Mutating a nanobody against 5-formyltetrahydrofolate cyclo-ligase

The target was 5-formyltetrahydrofolate cyclo-ligase from Sporolactobacillaceae, an enzyme of folate metabolism. The site combined an aromatic loop, a glycine-rich stretch leading into a helix, and several basic side chains.

Target sequence: MLSKKELRKNMKRCLQEITNLDIEASKIHQQIYQQSWWQQAETVAVTVSTVNELDTTALIEAAWQSHKRVVIPKCFPEERRLDFREITRWDQVEKSFYNLHEPKLALTMSVPKKEMDLIIVPGLAFDPRGYRIGFGGGYYDRFLASCSAVKVAQAVDCQVCNQVPAESHDIAVDMIVTPSEVMKCSV

Starting nanobody (VHH): QVQLQESGGGLVQAGGSLRLSCAAAGRTSGIEFVGWFRQAPGKEREFVGTMEAEEGDTYYADSVKGRFIISRDNAKNTVYLQMNSLKPEDTAVYYCAALVSDDEDDELTFYWGQGTQVTVSS

The two are predicted to dock like this:
Amino acid sequence: MLSKKELRKNMKRCLQEITNLDIEASKIHQQIYQQSWWQQAETVAVTVSTVNELDTTALIEAAWQSHKRVVIPKCFPEERRLDFREITRWDQVEKSFYNLHEPKLALTMSVPKKEMDLIIVPGLAFDPRGYRIGFGGGYYDRFLASCSAVKVAQAVDCQVCNQVPAESHDIAVDMIVTPSEVMKCSV
Amino acid sequence: QVQLQESGGGLVQAGGSLRLSCAAAGRTSGIEFVGWFRQAPGKEREFVGTMEAEEGDTYYADSVKGRFIISRDNAKNTVYLQMNSLKPEDTAVYYCAALVSDDEDDELTFYWGQGTQVTVSS
Repeated sequence: MLSKKELRKNMKRCLQEITNLDIEASKIHQQIYQQSWWQQAETVAVTVSTVNELDTTALIEAAWQSHKRVVIPKCFPEERRLDFREITRWDQVEKSFYNLHEPKLALTMSVPKKEMDLIIVPGLAFDPRGYRIGFGGGYYDRFLASCSAVKVAQAVDCQVCNQVPAESHDIAVDMIVTPSEVMKCSV
Repeated sequence: QVQLQESGGGLVQAGGSLRLSCAAAGRTSGIEFVGWFRQAPGKEREFVGTMEAEEGDTYYADSVKGRFIISRDNAKNTVYLQMNSLKPEDTAVYYCAALVSDDEDDELTFYWGQGTQVTVSS
């Protein structure tokens, strides 16, 4: 089993080699839109993607067009905490110290975890159990520990591994959606 | 551990310029981002700008874009903040910050300098 560092390096390389990441994201999104857990969700938690990640901006716009509440995270590193806040317009979003898109605190309101129906969980690598290697810091594992939302990851095929290193406090996602399938995860 | 030491603060007239330095020492190999925050009296600490350590890409808060420039000298493990066209609103304590990764456990930790005062007179 590869170390977390080796997996991150491999995943960054494979993502860079994909020539049409936006097309792969669109295939993933079309599968997501067909799912009951998407159609029924009233509040969707999601991270705003950067240019080198699978796109989430189209998911956010689709959620708004379907009259869903969209919440995105603000990171508080000293507390190792995520604060999800509602956005209704892109001008409520700003860049942070770590080049992440985060909600402007003055223009947004926090939304309690219990009100979230669906969360799109970011990661660099996933396995069929639903465990992931993230971007670091363990923020999502801490957040997900008491979260009742349906937990979904989007991934291209190269991000799905046989097994990733997982610890007892790590939280598996419920589903992984690739360009070709919706994988229900089993722990 | 990473230690950060700021210098270069002071008093400057509006429209003027000032360059801050942040020297890094200790275990600098894990630094993912290094940059600047500021805190004006009675306000919350706010992001100013950051540099990604590997590629050197820089990102800035909207309030300082086009006026502030982050650069580095890798030989000295030092990051600079060139502040141009300063306004009274830029008056604050400026803090250097580094976000450092641990290769083995996915932990990211902020390290902070002690801060340096910048005062812009009108």

Numbering runs sequentially along each chain, with no antibody scheme. At the start, binder F33, F37, F47, T50, A97 and F110 surrounded target F97, while acidic CDR3 residues paired with target arginines. All structures and outcomes here were computed, and none was checked by experiment. Each mutant was built on the best design so far, called the template. Mutations always refer to the binder, and their contact partners to the target.

1. In F33W/Y59R/E104P/D106S, F33 had packed against target F97, Y98 and N99, Y59 had hydrogen-bonded to N99, E104 had grazed K4, and D106 had paired with R8. This mutant was a drop, predicted to bind worse. It yielded no reliable pose, so the loss could not be traced to any one contact.

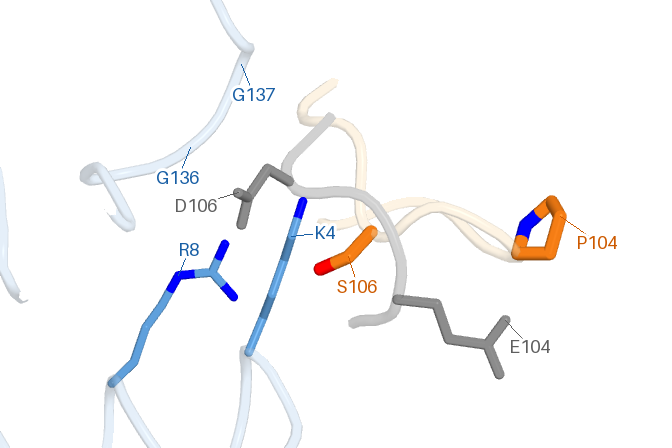
D106S and E104P laid onto the template's pose near target K4, R8, G136 and G137, with old side chains gray, new ones orange and target residues blue. Each close-up shows one of several predicted models, with close polar atoms joined by dashes; the description keeps to bonds found in a majority of the models.

2. F110H changed a CDR3 ring that lay against target P77, F97 and Y98. Applied to the template, it was predicted to disfavor binding. No dependable pose emerged, but histidine is smaller and more polar than phenylalanine and probably suited this hydrophobic patch less well.

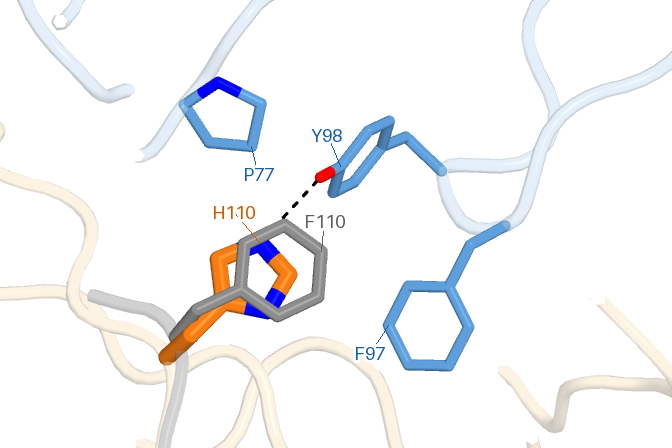
F110H beside target P77, F97 and Y98.

3. F33W/Y59S/D103P/D106E altered the ring on the target's aromatic loop, the tyrosine bonded to N99, an aspartate skimming K5 and R8, and the salt-bridge partner of R8. With these in place, the binder was expected to underperform the template. W33 and E106 kept the old contacts, but S59 only brushed target K95 and N99, and P103 had no lasting partner. Losing the ring at 59 was one plausible cause.

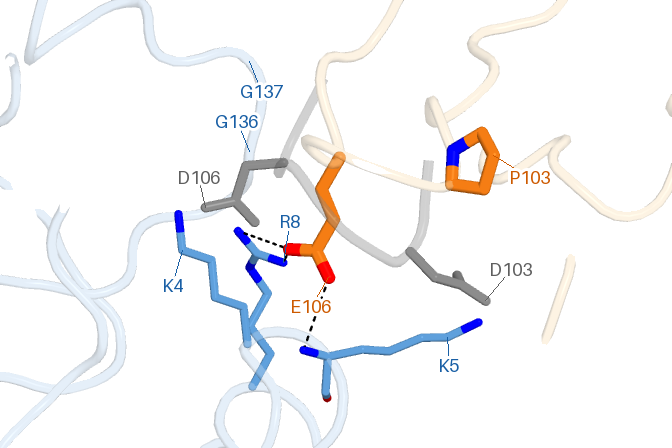
D106E and D103P near target K4, K5 and R8.

4. G35F/E107A replaced a CDR1 glycine at the edge of target F97 and a glutamate salt-bridged to R80 and R142. The call was that predicted binding went sharply down. The complex could not be modelled with confidence. A ring at 35 may have crowded F97, and alanine could not keep the salt bridges, but the effects were not separated.

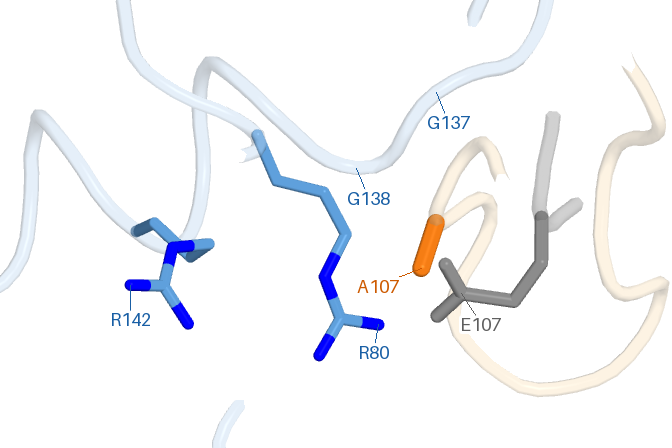
E107A near target R80, G137, G138 and R142.

5. F33D/F110P removed two rings that both contacted target F97 and Y98. The complex with this mutant was predicted to be less tight than the template's. Its geometry was uncertain, though a carboxylate and a proline would likely cover the target's aromatic loop poorly.

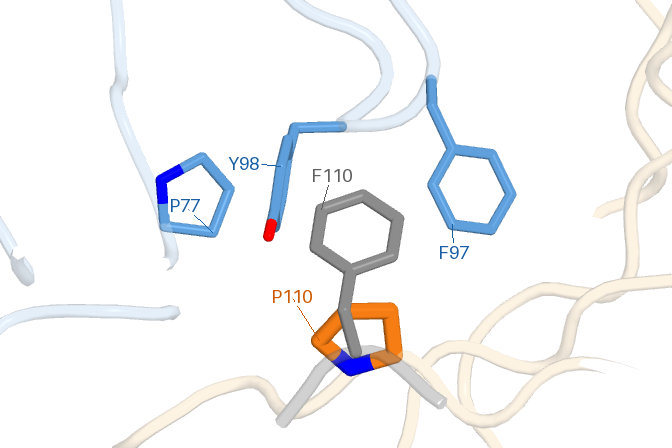
F110P beside target P77, F97 and Y98.

6. In G30S/Y59F/E107Y/L108M, G30 had lacked a steady partner, Y59 had bonded to target N99, E107 had paired with R80 and R142, and L108 had skimmed R80, F135 and G136. This mutant was a keeper, predicted to bind far better, and became the template. Y107 lay against target R80, G138, Y139 and R142 and hydrogen-bonded to the G138 backbone. M108 touched target F135 and bonded through its backbone to Y139, F59 met F97 and N99, and S30 stayed free. Binder D105 took over target R8 from D106, and E104 paired with K4. The closer fit of CDR3 probably helped, although no mutation was isolated.

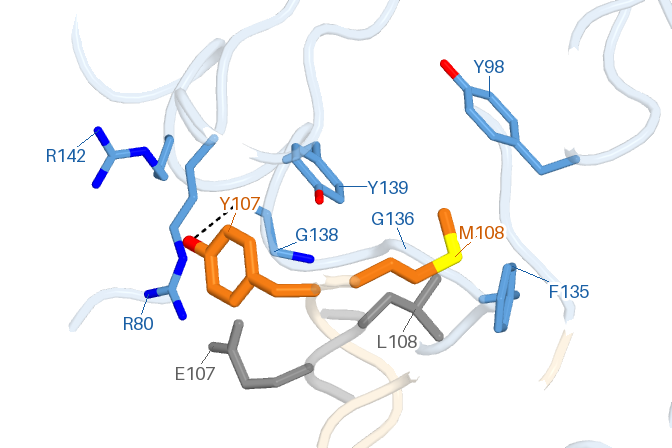
E107Y and L108M among target R80, F135, G138, Y139 and R142.

7. F33Y/A97G/L99M/E104D changed three residues resting on target F97, plus the glutamate paired with K4. On the new template, the set disfavored predicted binding. Y33 added a hydrogen bond to the target's Y98 backbone and M99 reached F135, but G97 hardly met F97 and D104 lost the salt bridge. Binder F110 also left target P77, and W112 lost its bond to E78. Those losses apparently outweighed the added contacts.

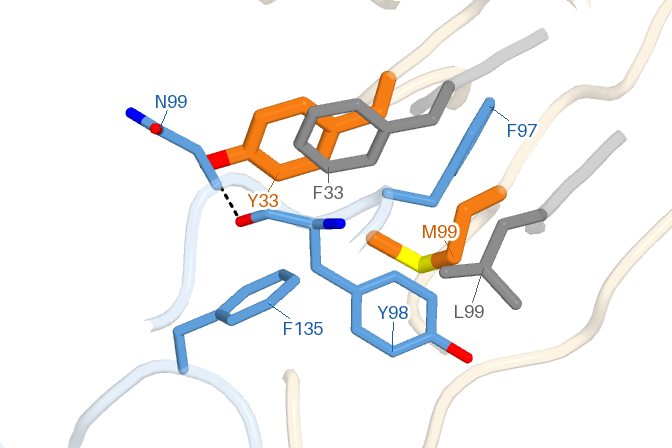
F33Y and L99M near target F97, Y98, N99 and F135.

8. F33W/G35L enlarged two CDR1 residues, one lying on target F97, Y98 and N99 and the other just reaching F97. With both in place, the binder was predicted to fall far short of the template. It had no trustworthy pose. Since W33 had been accommodated in mutant 3, crowding by L35 was the likelier problem.

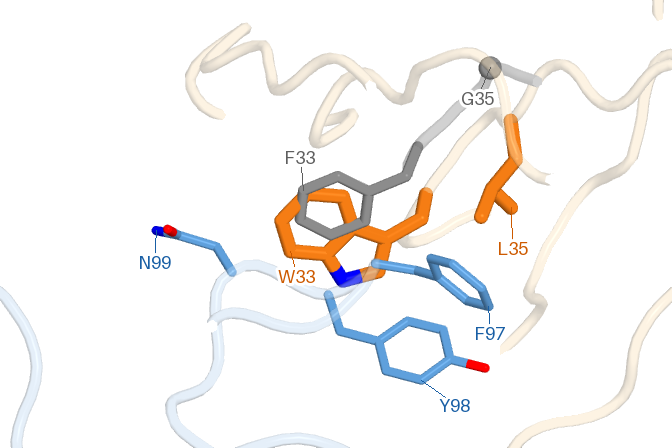
F33W and G35L beside target F97, Y98 and N99.

9. In G35A/D106Y/Y107F/F110Y, G35 had bordered target F97, D106 had engaged K4 and G138, Y107 had bonded to the G138 backbone, and F110 had covered P77, E78, F97 and Y98. The call here was a steep fall in predicted binding. No convincing pose was found. Removing the charge at 106 or the hydroxyl at 107 could have hurt, as could extra bulk near target F97.

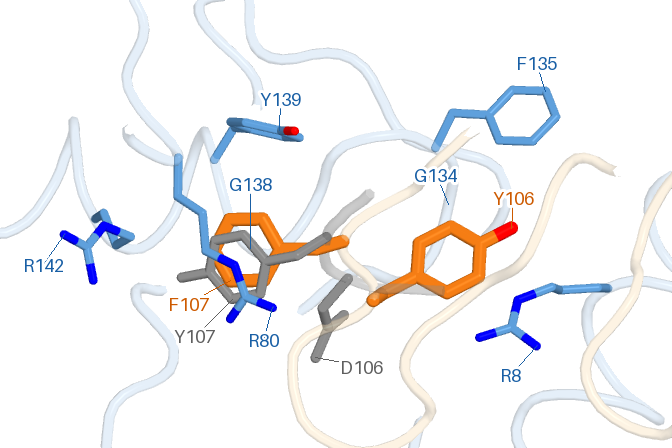
D106Y and Y107F near target R8, R80, G138, Y139 and R142.

10. F110H was tried on this template, where the phenylalanine contacted target P77, E78, F97 and Y98. The resulting complex was modelled as less tight than the template's. H110 kept P77 and Y98 and hydrogen-bonded to E78, but it no longer packed against F97, and binder W112 lost its own bond to E78. The new polar contact seemed a poor trade for that packing.

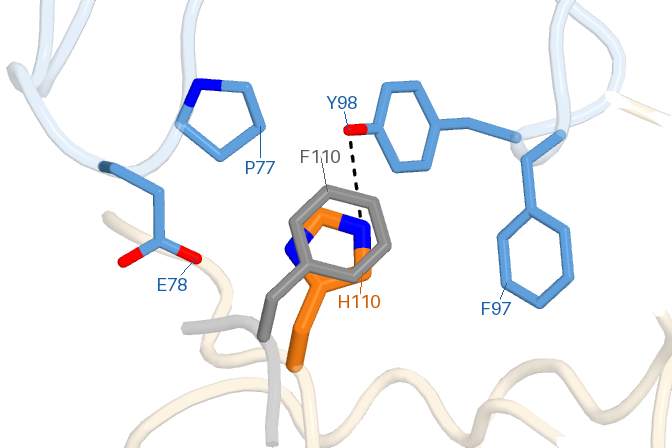
F110H beside target P77, E78, F97 and Y98.

11. S101T added a methyl group to a CDR3 serine that touched target F135. The mutant was a keeper, with better predicted binding, and became the template. T101 itself made no persistent target contact. However, the backbones of binder D103, E104 and D105 gained hydrogen bonds to target R8, K4 and G138, respectively, while D105 gave up R8 and binder E32 left F135. The beta-branched threonine may have favored a loop shape that presented its backbone better.

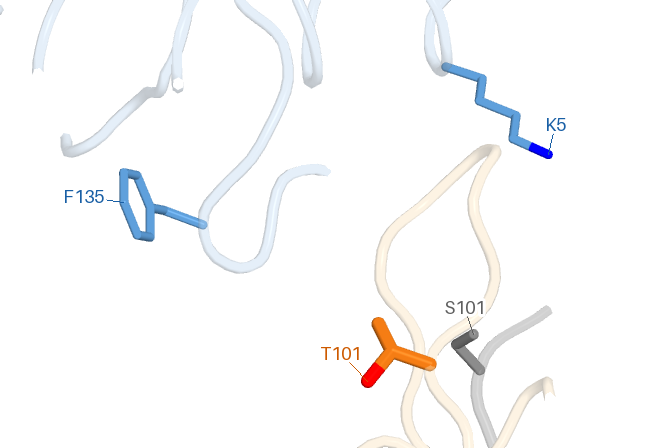
S101T near target K5 and F135.

12. T50G/A97E changed two residues packed against target F97, with T50 also bonded to its backbone. Applied to the template, the pair was predicted to disfavor binding strongly. The nanobody shifted, G50 lost contact, and binder F33 came off target F97 and N99, although E97 hydrogen-bonded to Y98. Stripping one wall of the pocket around F97 and charging another probably spoiled the fit.

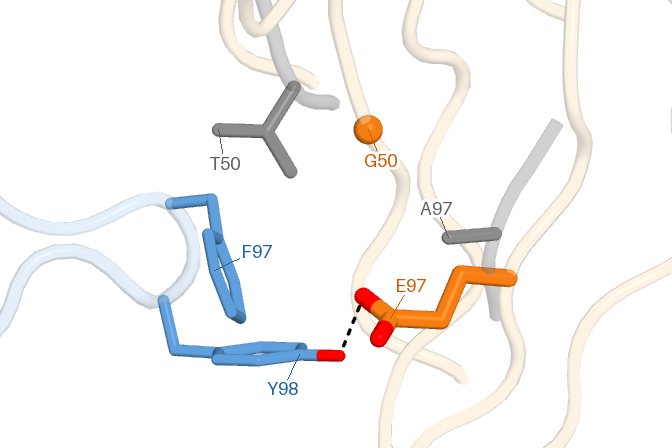
A97E and T50G beside target F97 and Y98.

13. In V34Y/F59D/D103S/E104Y, V34 had grazed target F97, F59 had covered K95, S96, F97 and N99, and the backbones of D103 and E104 had bonded to R8 and K4. With these changes, the binder was expected to trail the template badly. Its placement was unreliable. Losing the ring at 59 may have mattered, and because residue 34 normally faces a nanobody's core, tyrosine there may have strained the fold.

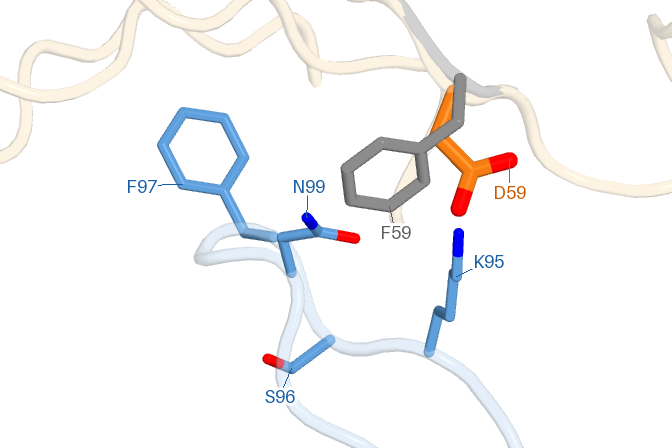
F59D laid onto the template's pose near target K95, S96, F97 and N99.

14. L99V/D103N shortened a leucine lying on target F97 and Y98 and neutralized an aspartate whose backbone bonded to R8. The call was that predicted binding went up, making this the template. V99 retained only F97, N103 kept the backbone bond, and binder M108 lost packing against target C75 and Y139. The contacts did not explain the gain.

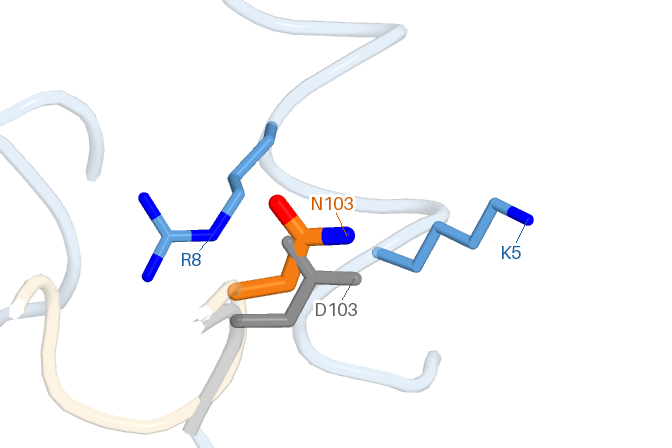
D103N near target K5 and R8.

15. M108K replaced a methionine that rested on target P77 and Y98 and bonded through its backbone to Y139. This complex was predicted to hold less tightly than the template's. K108 kept the same contacts, so the cost may have come from placing a positive charge against nonpolar rings in an already basic site.

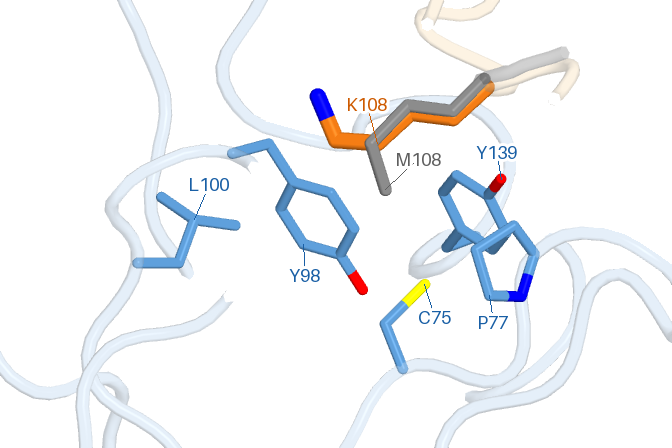
M108K among target C75, P77, Y98 and Y139.

16. In G35Y/N103Y/D105N/D106S, G35 had bordered target F97, and the backbones of N103 and D105 had bonded to R8 and G138. D106 had paired with target R8 and hydrogen-bonded to the backbone of F135, G136 and G137. The mutant was a drop, predicted to bind far worse. No credible pose remained, but crowding at 35 and the missing carboxylate at 106 were both reasonable suspects.

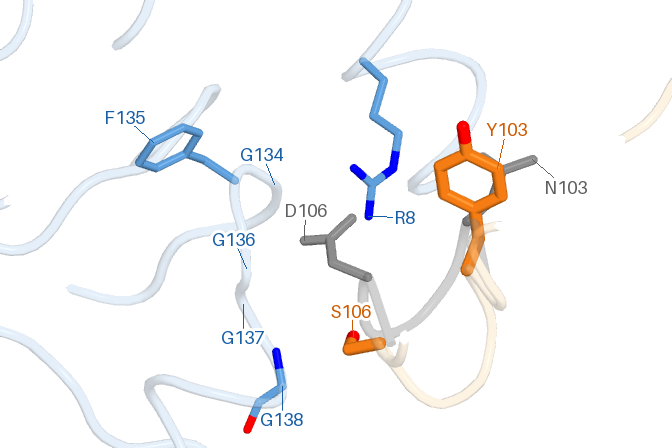
D106S and N103Y laid onto the template's pose near target R8 and G134 through G138.

The best design was mutant 14, which carried G30S/Y59F/L99V/S101T/D103N/E107Y/L108M. It was predicted to bind far better than the starting nanobody, with a confidently modelled interface.

Final sequence: QVQLQESGGGLVQAGGSLRLSCAAAGRTSSIEFVGWFRQAPGKEREFVGTMEAEEGDTFYADSVKGRFIISRDNAKNTVYLQMNSLKPEDTAVYYCAAVVTDNEDDYMTFYWGQGTQVTVSS

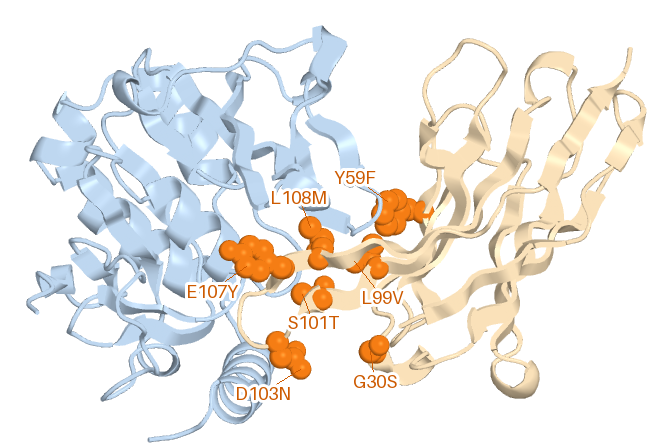
The final complex, with the target pale blue, the binder pale orange and side chains that differ from the start as orange spheres.

The predictions favored a largely hydrophobic pocket for target F97, built from binder F33, F37, F47, T50, A97, V99 and F110, with T50 also bonding to the target backbone and an aromatic residue at 59 alongside. They also favored a CDR3 fitted to the target's glycine-rich stretch: aspartate at 106 for R8 and the nearby backbone, tyrosine at 107 against R80 and R142, and nonpolar methionine at 108. Threonine at 101 seemed to help indirectly, while positions 103 to 105 made contact through their backbones.

The clearest things to avoid were histidine at 110 and lysine at 108, each of which lowered predicted binding alone. Every mutant that enlarged G35 fared far worse, and every one that replaced F33, A97 or D106 or removed the ring at 59 also lost, though always alongside other mutations. Despite the basic site, the predictions did not simply reward negative charge: the best design had shed the acids at 103 and 107, while keeping one at 106 that met both an arginine and the target's backbone.